The target was a DUF5678 domain-containing protein from Chloroflexota.

Target sequence: MNTAAKSTDLREDAQLVIDVLSEKENIQLDYSADSVSWLDAYIEEHRAQLDEREKSLLQEKFGAFFGESIRHNYGGRWVKVNSDRWMIVFDEERQMSPFEIIGEHLDHHIELTEVFEHLPDYIHARRN

Starting nanobody (VHH), numbered sequentially along the chain: QVQLVESGGGLVQAGGSLRLSCAASGSIGGFLREGWYRQAPGKERELVAAIRSDGRTKYADSVKGRFTISRDNAKNTVYLQMNSLKPEDTAVYYCNFQILFQRGAQIYVYGYWGKGTPVTVSS

In silico complex, binder last:
């Protein structure tokens, strides 16, 4: 088990997602909201053809992409909270797992675009 | 934890109407989207109608003009009014609630499915 994975590995995974899917699908992906919306639809279109091993791999790669998209648009930093779990941390009171959210979308429990659009309401909400 | 209870399904003749209800029990934080899906035997589950937290709606092309989704916030209940029913609408209908909430420092997003309510439209 590789417990020493760095945040640069996550950023590389996210860039690989961009590079591979942009070429394969003849589209220009980046870390924008439009690209998150495109990934949302891409997963919906292909979900039925994925086995569990493929879902696990895509959760890892698409989770890295989703986390980088959040970081680029809303801020935060990657923080390793244990040997195998990375989180986007915004402050002491707000953090999230992009991998868990992608997993819910891969399992058809949620819509990814709606989550992305509403995240700022929870990240920037004032607390006492 | 959210539990979903669907009701309102059954047998109806073509041209008839049904109103499906999906009530969410338990503590609901910030919901994002509520929707109805359907699955006919041997087919994949498909979106029928959805309503977002801001009130925007979306419908499958096959049901536009015949089905209406609505929400009663006081009851945490979503409805699907199905008019001008056709045999092709025969399926098990499932509701889906998508919740965004925070517990401690962590923001969570979960989706929940109902058990389904069968609808049969006879010719």

All structures and binding effects here were computational predictions, and none was measured.

## Step 1: Q102M and V109A

In the binder's CDR3, Q102 hydrogen-bonded to the backbone of target E93, and V109 lay against target I101, I110 and V115. The double mutant was predicted to bind better and became the baseline. M102 rested on target R94 and Y122, while A109 kept I110 and V115. Binder L100 gained a backbone hydrogen bond to target Y122, and G111 lost one to target E104. Methionine may have suited the aromatic surface, but neither mutation was tested alone.

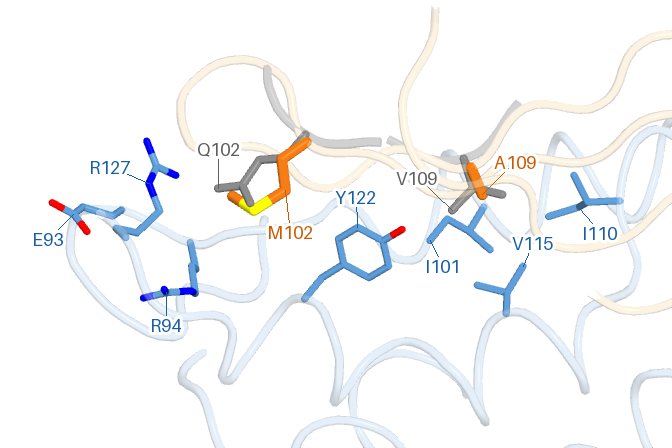
Q102M and V109A with target R94, I110, V115 and Y122, showing old side chains in gray, new ones in orange and target residues in blue. Dashes in these pictures mark polar contacts in a single prediction; the text goes by what most predictions agree on, which may be fewer bonds.

## Step 2: Y108F and A109Q

Binder Y108 grazed target E100, and A109 sat against target I110 and V115. Carrying both mutations, the binder was expected to attach far less firmly. It could not be placed reliably. Glutamine may have been too long and polar for that hydrophobic patch, though losing the tyrosine hydroxyl could also have mattered.

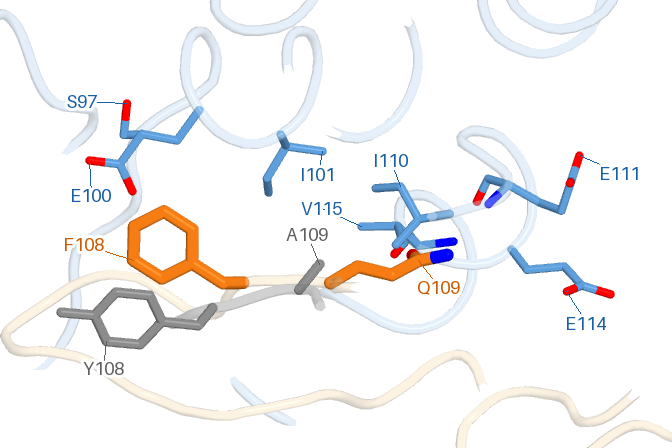
Y108F and A109Q laid onto the earlier pose, with target E100, I110 and V115.

## Step 3: F101S

F101 in CDR3 made only slight contact with target Y122. F101S left an about equally good binder in the prediction and was not kept. Serine brushed the same residue, suggesting that the ring had added little direct contact.

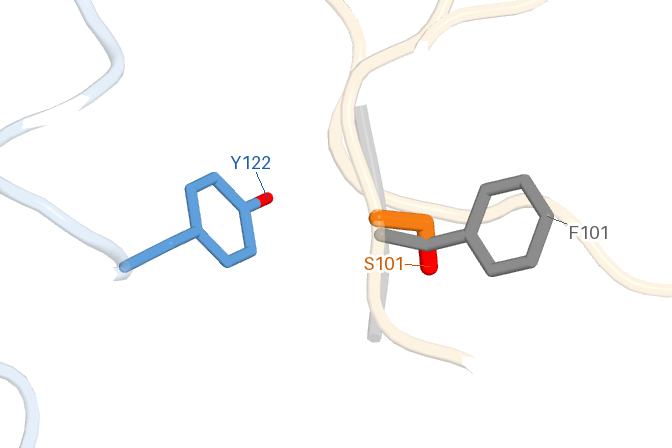
F101S with target Y122.

## Step 4: I107F

Binder I107 formed a backbone-to-backbone hydrogen bond with target Q95 and leaned on target L119 and Y122. The I107F variant was predicted to bind worse. Phenylalanine kept the bond and touched target F90, R94, M96, Y122 and I123, but no longer L119. Broader contact did not help, perhaps because the rigid ring fitted this mostly hydrophobic site less well.

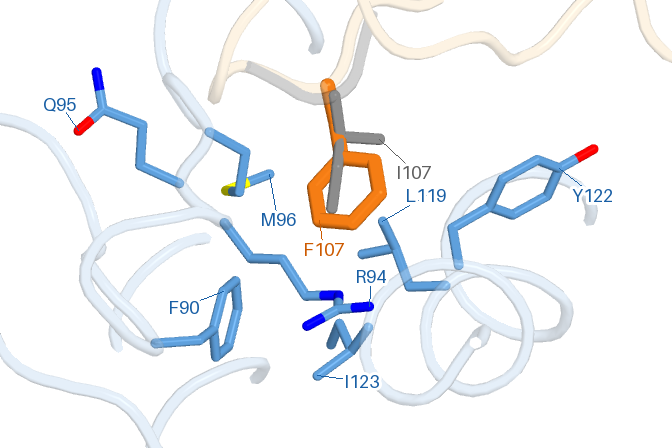
I107F with target F90, R94, Q95, M96, L119, Y122 and I123.

## Step 5: L100F

L100 in CDR3 lay against target H118 and Y122, and its backbone hydrogen-bonded to Y122. With L100F, the binder was expected to attach far less firmly. No dependable pose emerged. The ring may have been the wrong shape for the space beside this target helix.

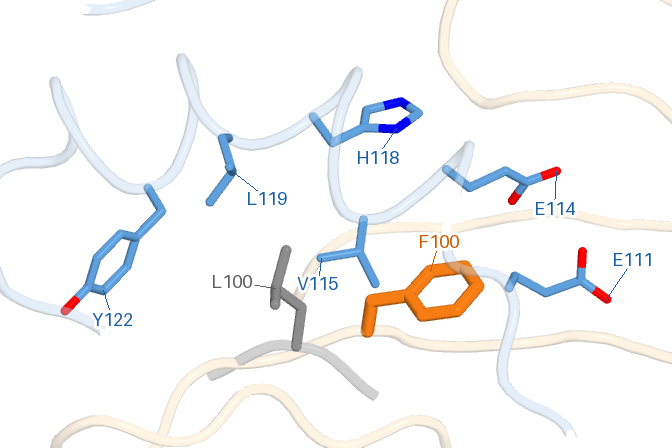
L100F with target V115, H118, L119 and Y122.

## Step 6: L100T and Y108N

These mutations replaced the binder leucine at target H118 and Y122 and the tyrosine that skimmed target E100. They left a far weaker predicted binder, with an uncertain position on the target. Both residues became smaller and more polar, which probably cost nonpolar contact, though their effects could not be separated.

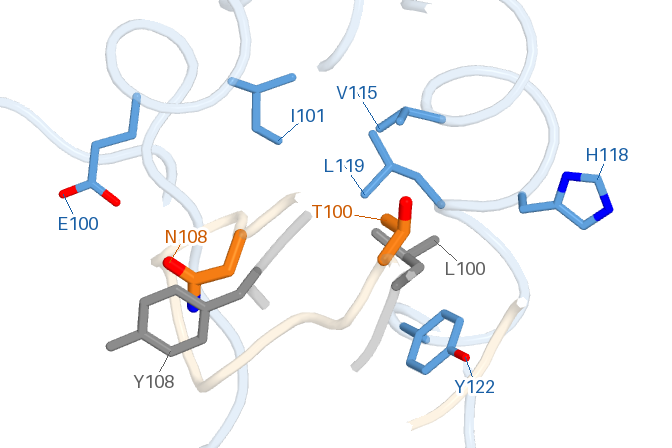
L100T and Y108N laid onto the earlier pose, with target E100, H118 and Y122.

## Step 7: L100R

Arginine took the place of the binder leucine that met target H118 and Y122. The variant was computed to bind far worse and had no reliable pose. Despite the glutamates along this target helix, a long, charged side chain apparently could not replace leucine's compact hydrophobic fit.

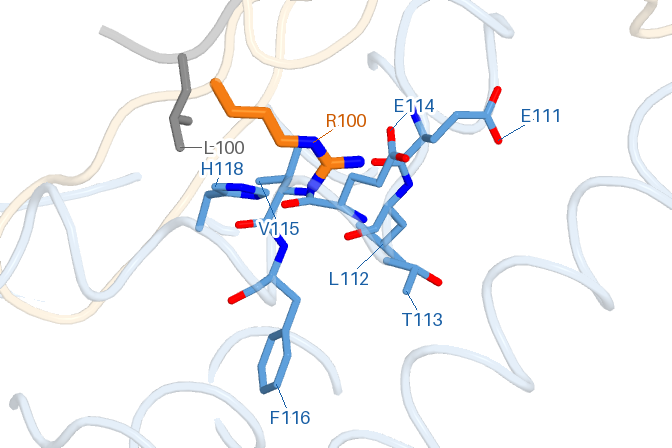
L100R laid onto the earlier pose, with target E111, E114, V115 and H118.

## Step 8: I107T

Binder I107 contacted target L119 and Y122 through its side chain and Q95 through its backbone. Carrying I107T, the binder was expected to attach far less firmly. Its placement was uncertain. Threonine branches like isoleucine but is shorter and polar. Together with I107F, this suggested that both size and hydrophobicity mattered here.

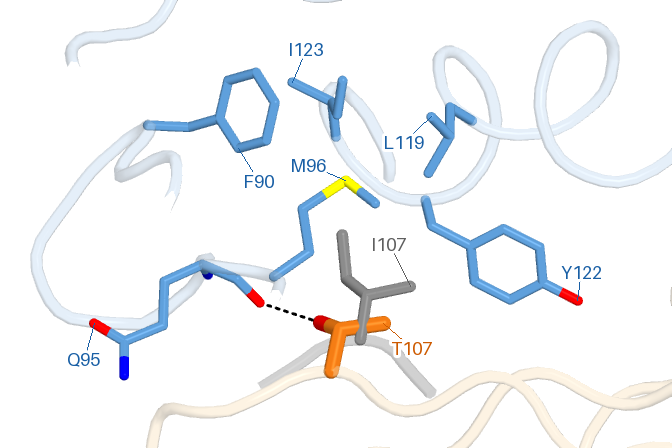
I107T with target Q95, L119 and Y122.

## Step 9: L100P

Binder L100 used both side chain and backbone to engage target Y122, and also touched H118. L100P left a far weaker predicted binder without a trustworthy pose. Proline lacks leucine's reach, has no backbone NH and restricts loop shape, any of which could have disturbed this contact.

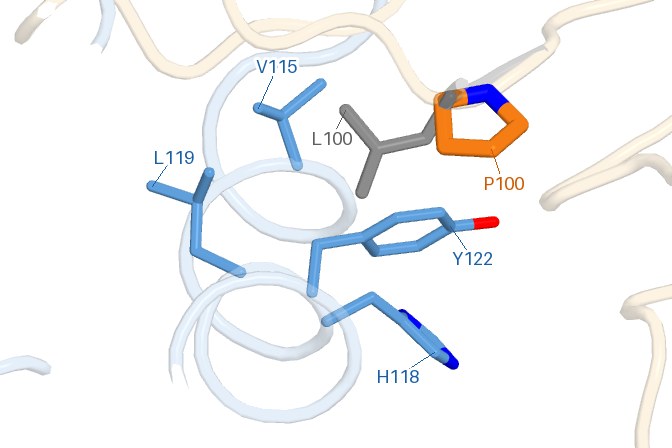
L100P laid onto the earlier pose, with target H118 and Y122.

## Step 10: Y110R

Y110 in CDR3 rested against target E104. The Y110R variant was predicted to bind better and became the baseline. Arginine formed a salt bridge with target E100, one helical turn from E104. A long, positively charged side chain probably complemented this acidic surface better than tyrosine had.

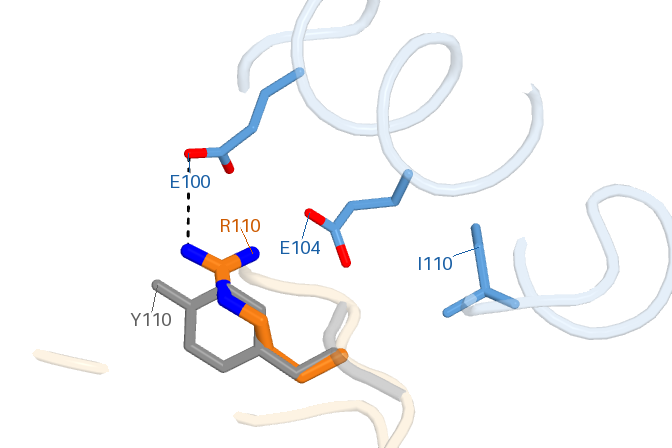
Y110R with target E100, E104 and I110.

## Step 11: Q98N and G111A

In CDR3, Q98 lay along target H109 and I110 and hydrogen-bonded to the backbone of target E111. Binder G111 only grazed target E104, H109 and I110. With both mutations, the binder was expected to attach less firmly. N98 kept the bond but lost H109, and A111 gained a backbone hydrogen bond to target E104. Asparagine's shorter reach or alanine's added bulk could have been responsible.

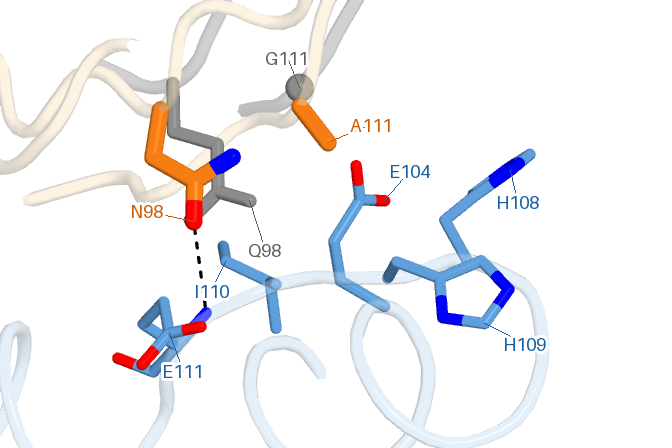
Q98N and G111A with target E104, H109, I110 and E111.

## Step 12: G30R and L32I

In CDR1, G30 brushed target Y122, and L32 sat against target V115 and H118. The pair left predicted binding about the same and was not kept. R30 settled against Y122, and I32 added target E114 to leucine's contacts, while binder Y37 lost target H108. The mutations may each have been tolerated or may have offset one another.

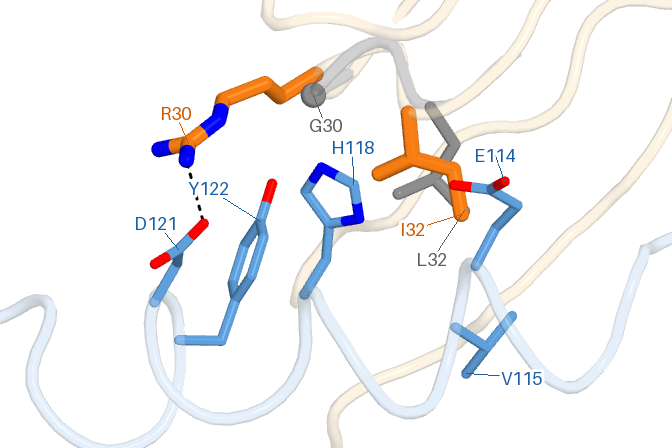
G30R and L32I with target E114, V115, H118 and Y122.

## Step 13: A105G

A105 in CDR3 touched target E93 and formed a backbone-to-backbone hydrogen bond with target Q95. The A105G variant was predicted to bind much as before, so the baseline stayed. Glycine lost E93 but kept the bond, suggesting that the methyl group contributed little.

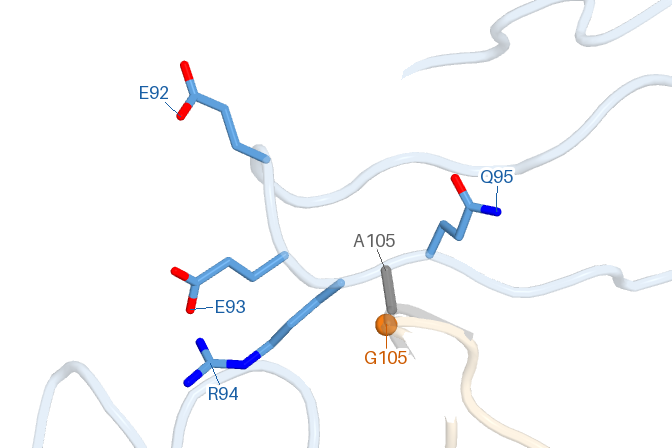
A105G with target E93 and Q95.

## Step 14: N96F and G111A

Binder N96 had marginal contact with target H109, as did G111 with target E104, H109 and I110. Carrying both mutations, the binder was expected to attach less firmly. F96 found no consistent partner, and A111 only skimmed target H108 and I110. G111A had now appeared in two weaker variants, which made it a suspect without isolating it.

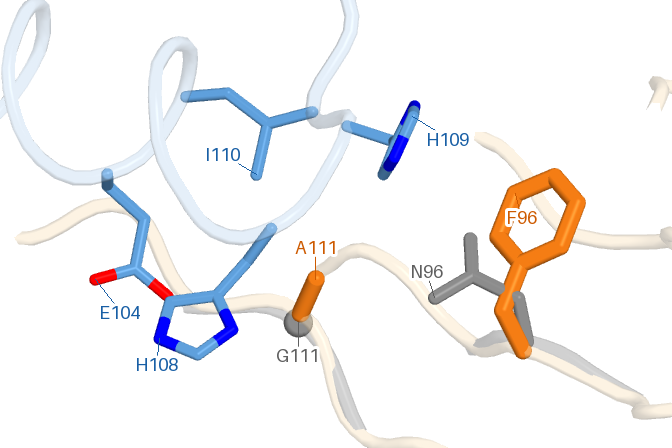
N96F and G111A with target E104, H108, H109 and I110.

## Step 15: L100I and I107R

Binder L100 and I107 both leaned on target Y122, with backbone hydrogen bonds to target Y122 and Q95, respectively. The mutations left a weaker predicted binder in a different pose. I100 had no stable contact, and R107 hydrogen-bonded to the backbones of target N26 and Q28. Changing both hydrophobic residues probably undermined the original binding mode.

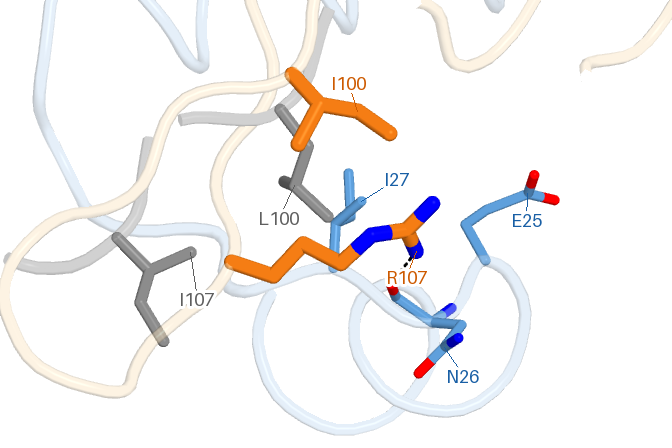
L100I and I107R, with the old binder laid onto the new pose beside target E25, N26 and I27.

## Step 16: G111Q

Binder G111 sat near target E104, H109 and I110 with little contact. The G111Q variant was computed to bind worse. Glutamine pressed against target H108 and I110, but binder W113 lost its hydrogen bond to the H108 backbone, and A109 lost target V115. Binder S53 gained a hydrogen bond to target E114, while D54 came close to that like charge. A side chain here may have displaced its neighbors, consistent with both G111A variants.

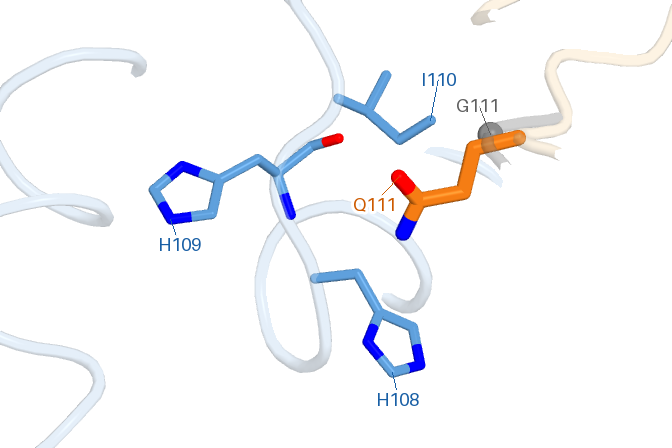
G111Q with target H108, H109 and I110.

## Step 17: G30K and R110S

Binder G30 lightly touched target Y122, and R110 formed the salt bridge with target E100. With both mutations, the binder was expected to attach less firmly. K30 gained a salt bridge with target D121 and a backbone hydrogen bond to Y122, while S110 only grazed target E104, H109 and I110. Given the earlier gain from Y110R, losing the E100 bridge was the likelier cause.

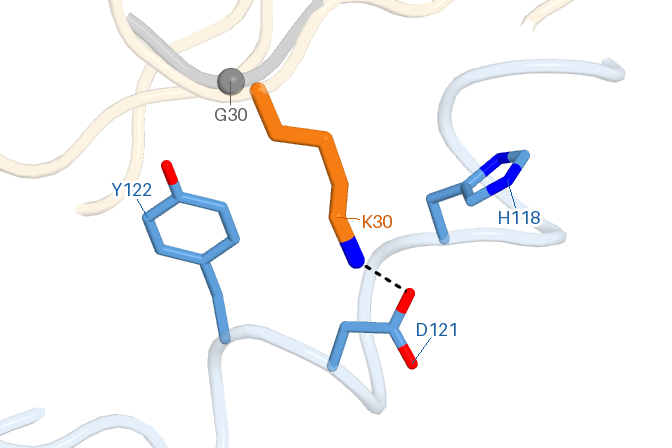
G30K with target H118, D121 and Y122.

## Step 18: F101L

Binder F101 lay at the edge of target Y122. F101L left a far weaker predicted binder. Leucine made similarly slight contact, but binder R110 lost its bridge to target E100, and A109 lost target V115. An indirect shift in CDR3 was possible, though the contacts did not explain why serine had been tolerated and leucine was not.

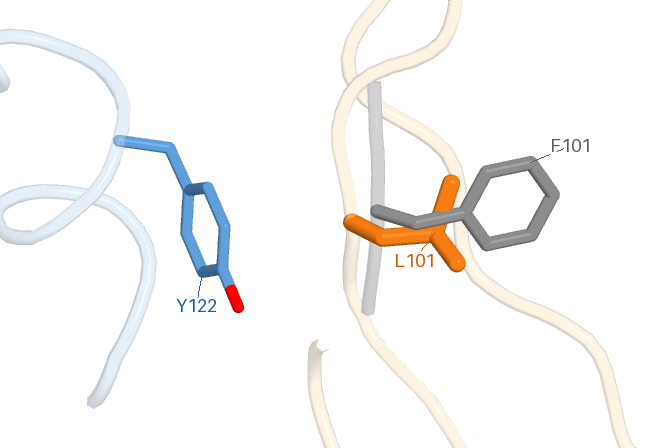
F101L with target Y122.

## Final design

The best design came from step 10 and carried Q102M, V109A and Y110R. It was predicted to bind better than the starting nanobody, with moderate confidence in the modelled interface.

Final sequence: QVQLVESGGGLVQAGGSLRLSCAASGSIGGFLREGWYRQAPGKERELVAAIRSDGRTKYADSVKGRFTISRDNAKNTVYLQMNSLKPEDTAVYYCNFQILFMRGAQIYARGYWGKGTPVTVSS

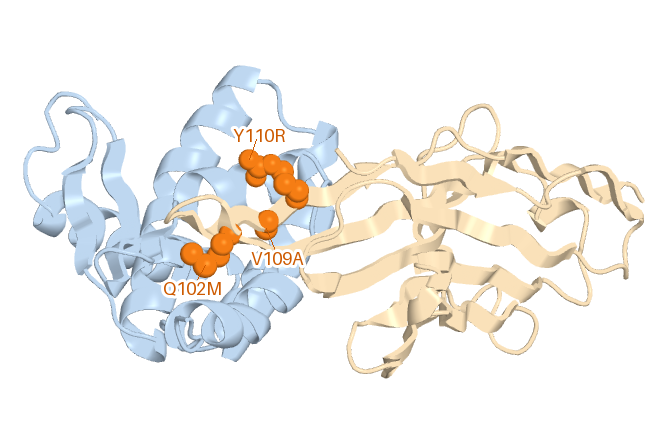
The final complex, with the target in pale blue, the binder in pale orange and the changed side chains as orange spheres.

## What the target favored

The predictions favored a CDR3 with closely fitting hydrophobic residues around target H118 and Y122. Leucine at binder position 100 and isoleucine at 107 outperformed every replacement tried. Methionine at 102, against target R94 and Y122, and alanine at 109, against target I110 and V115, were favored as a pair. Binder 105 and 107 held target Q95 through backbone bonds, and 105 needed no side chain.

Positive charge suited the acidic patches. Arginine at binder 110, paired with target E100, was the only mutation to improve predicted binding on its own. Binder R33 formed salt bridges with target E111 and E114, and R52 with E117, although neither arginine was varied.

The predictions argued against aromatic or polar replacements at binder 100 and 107, proline at 100, leucine at 101 and a side chain at 111. Binder Q98 and Y108 were safest left alone, though they had been changed only in combinations. Extra contacts at 30, 107 or 111 brought no predicted gain.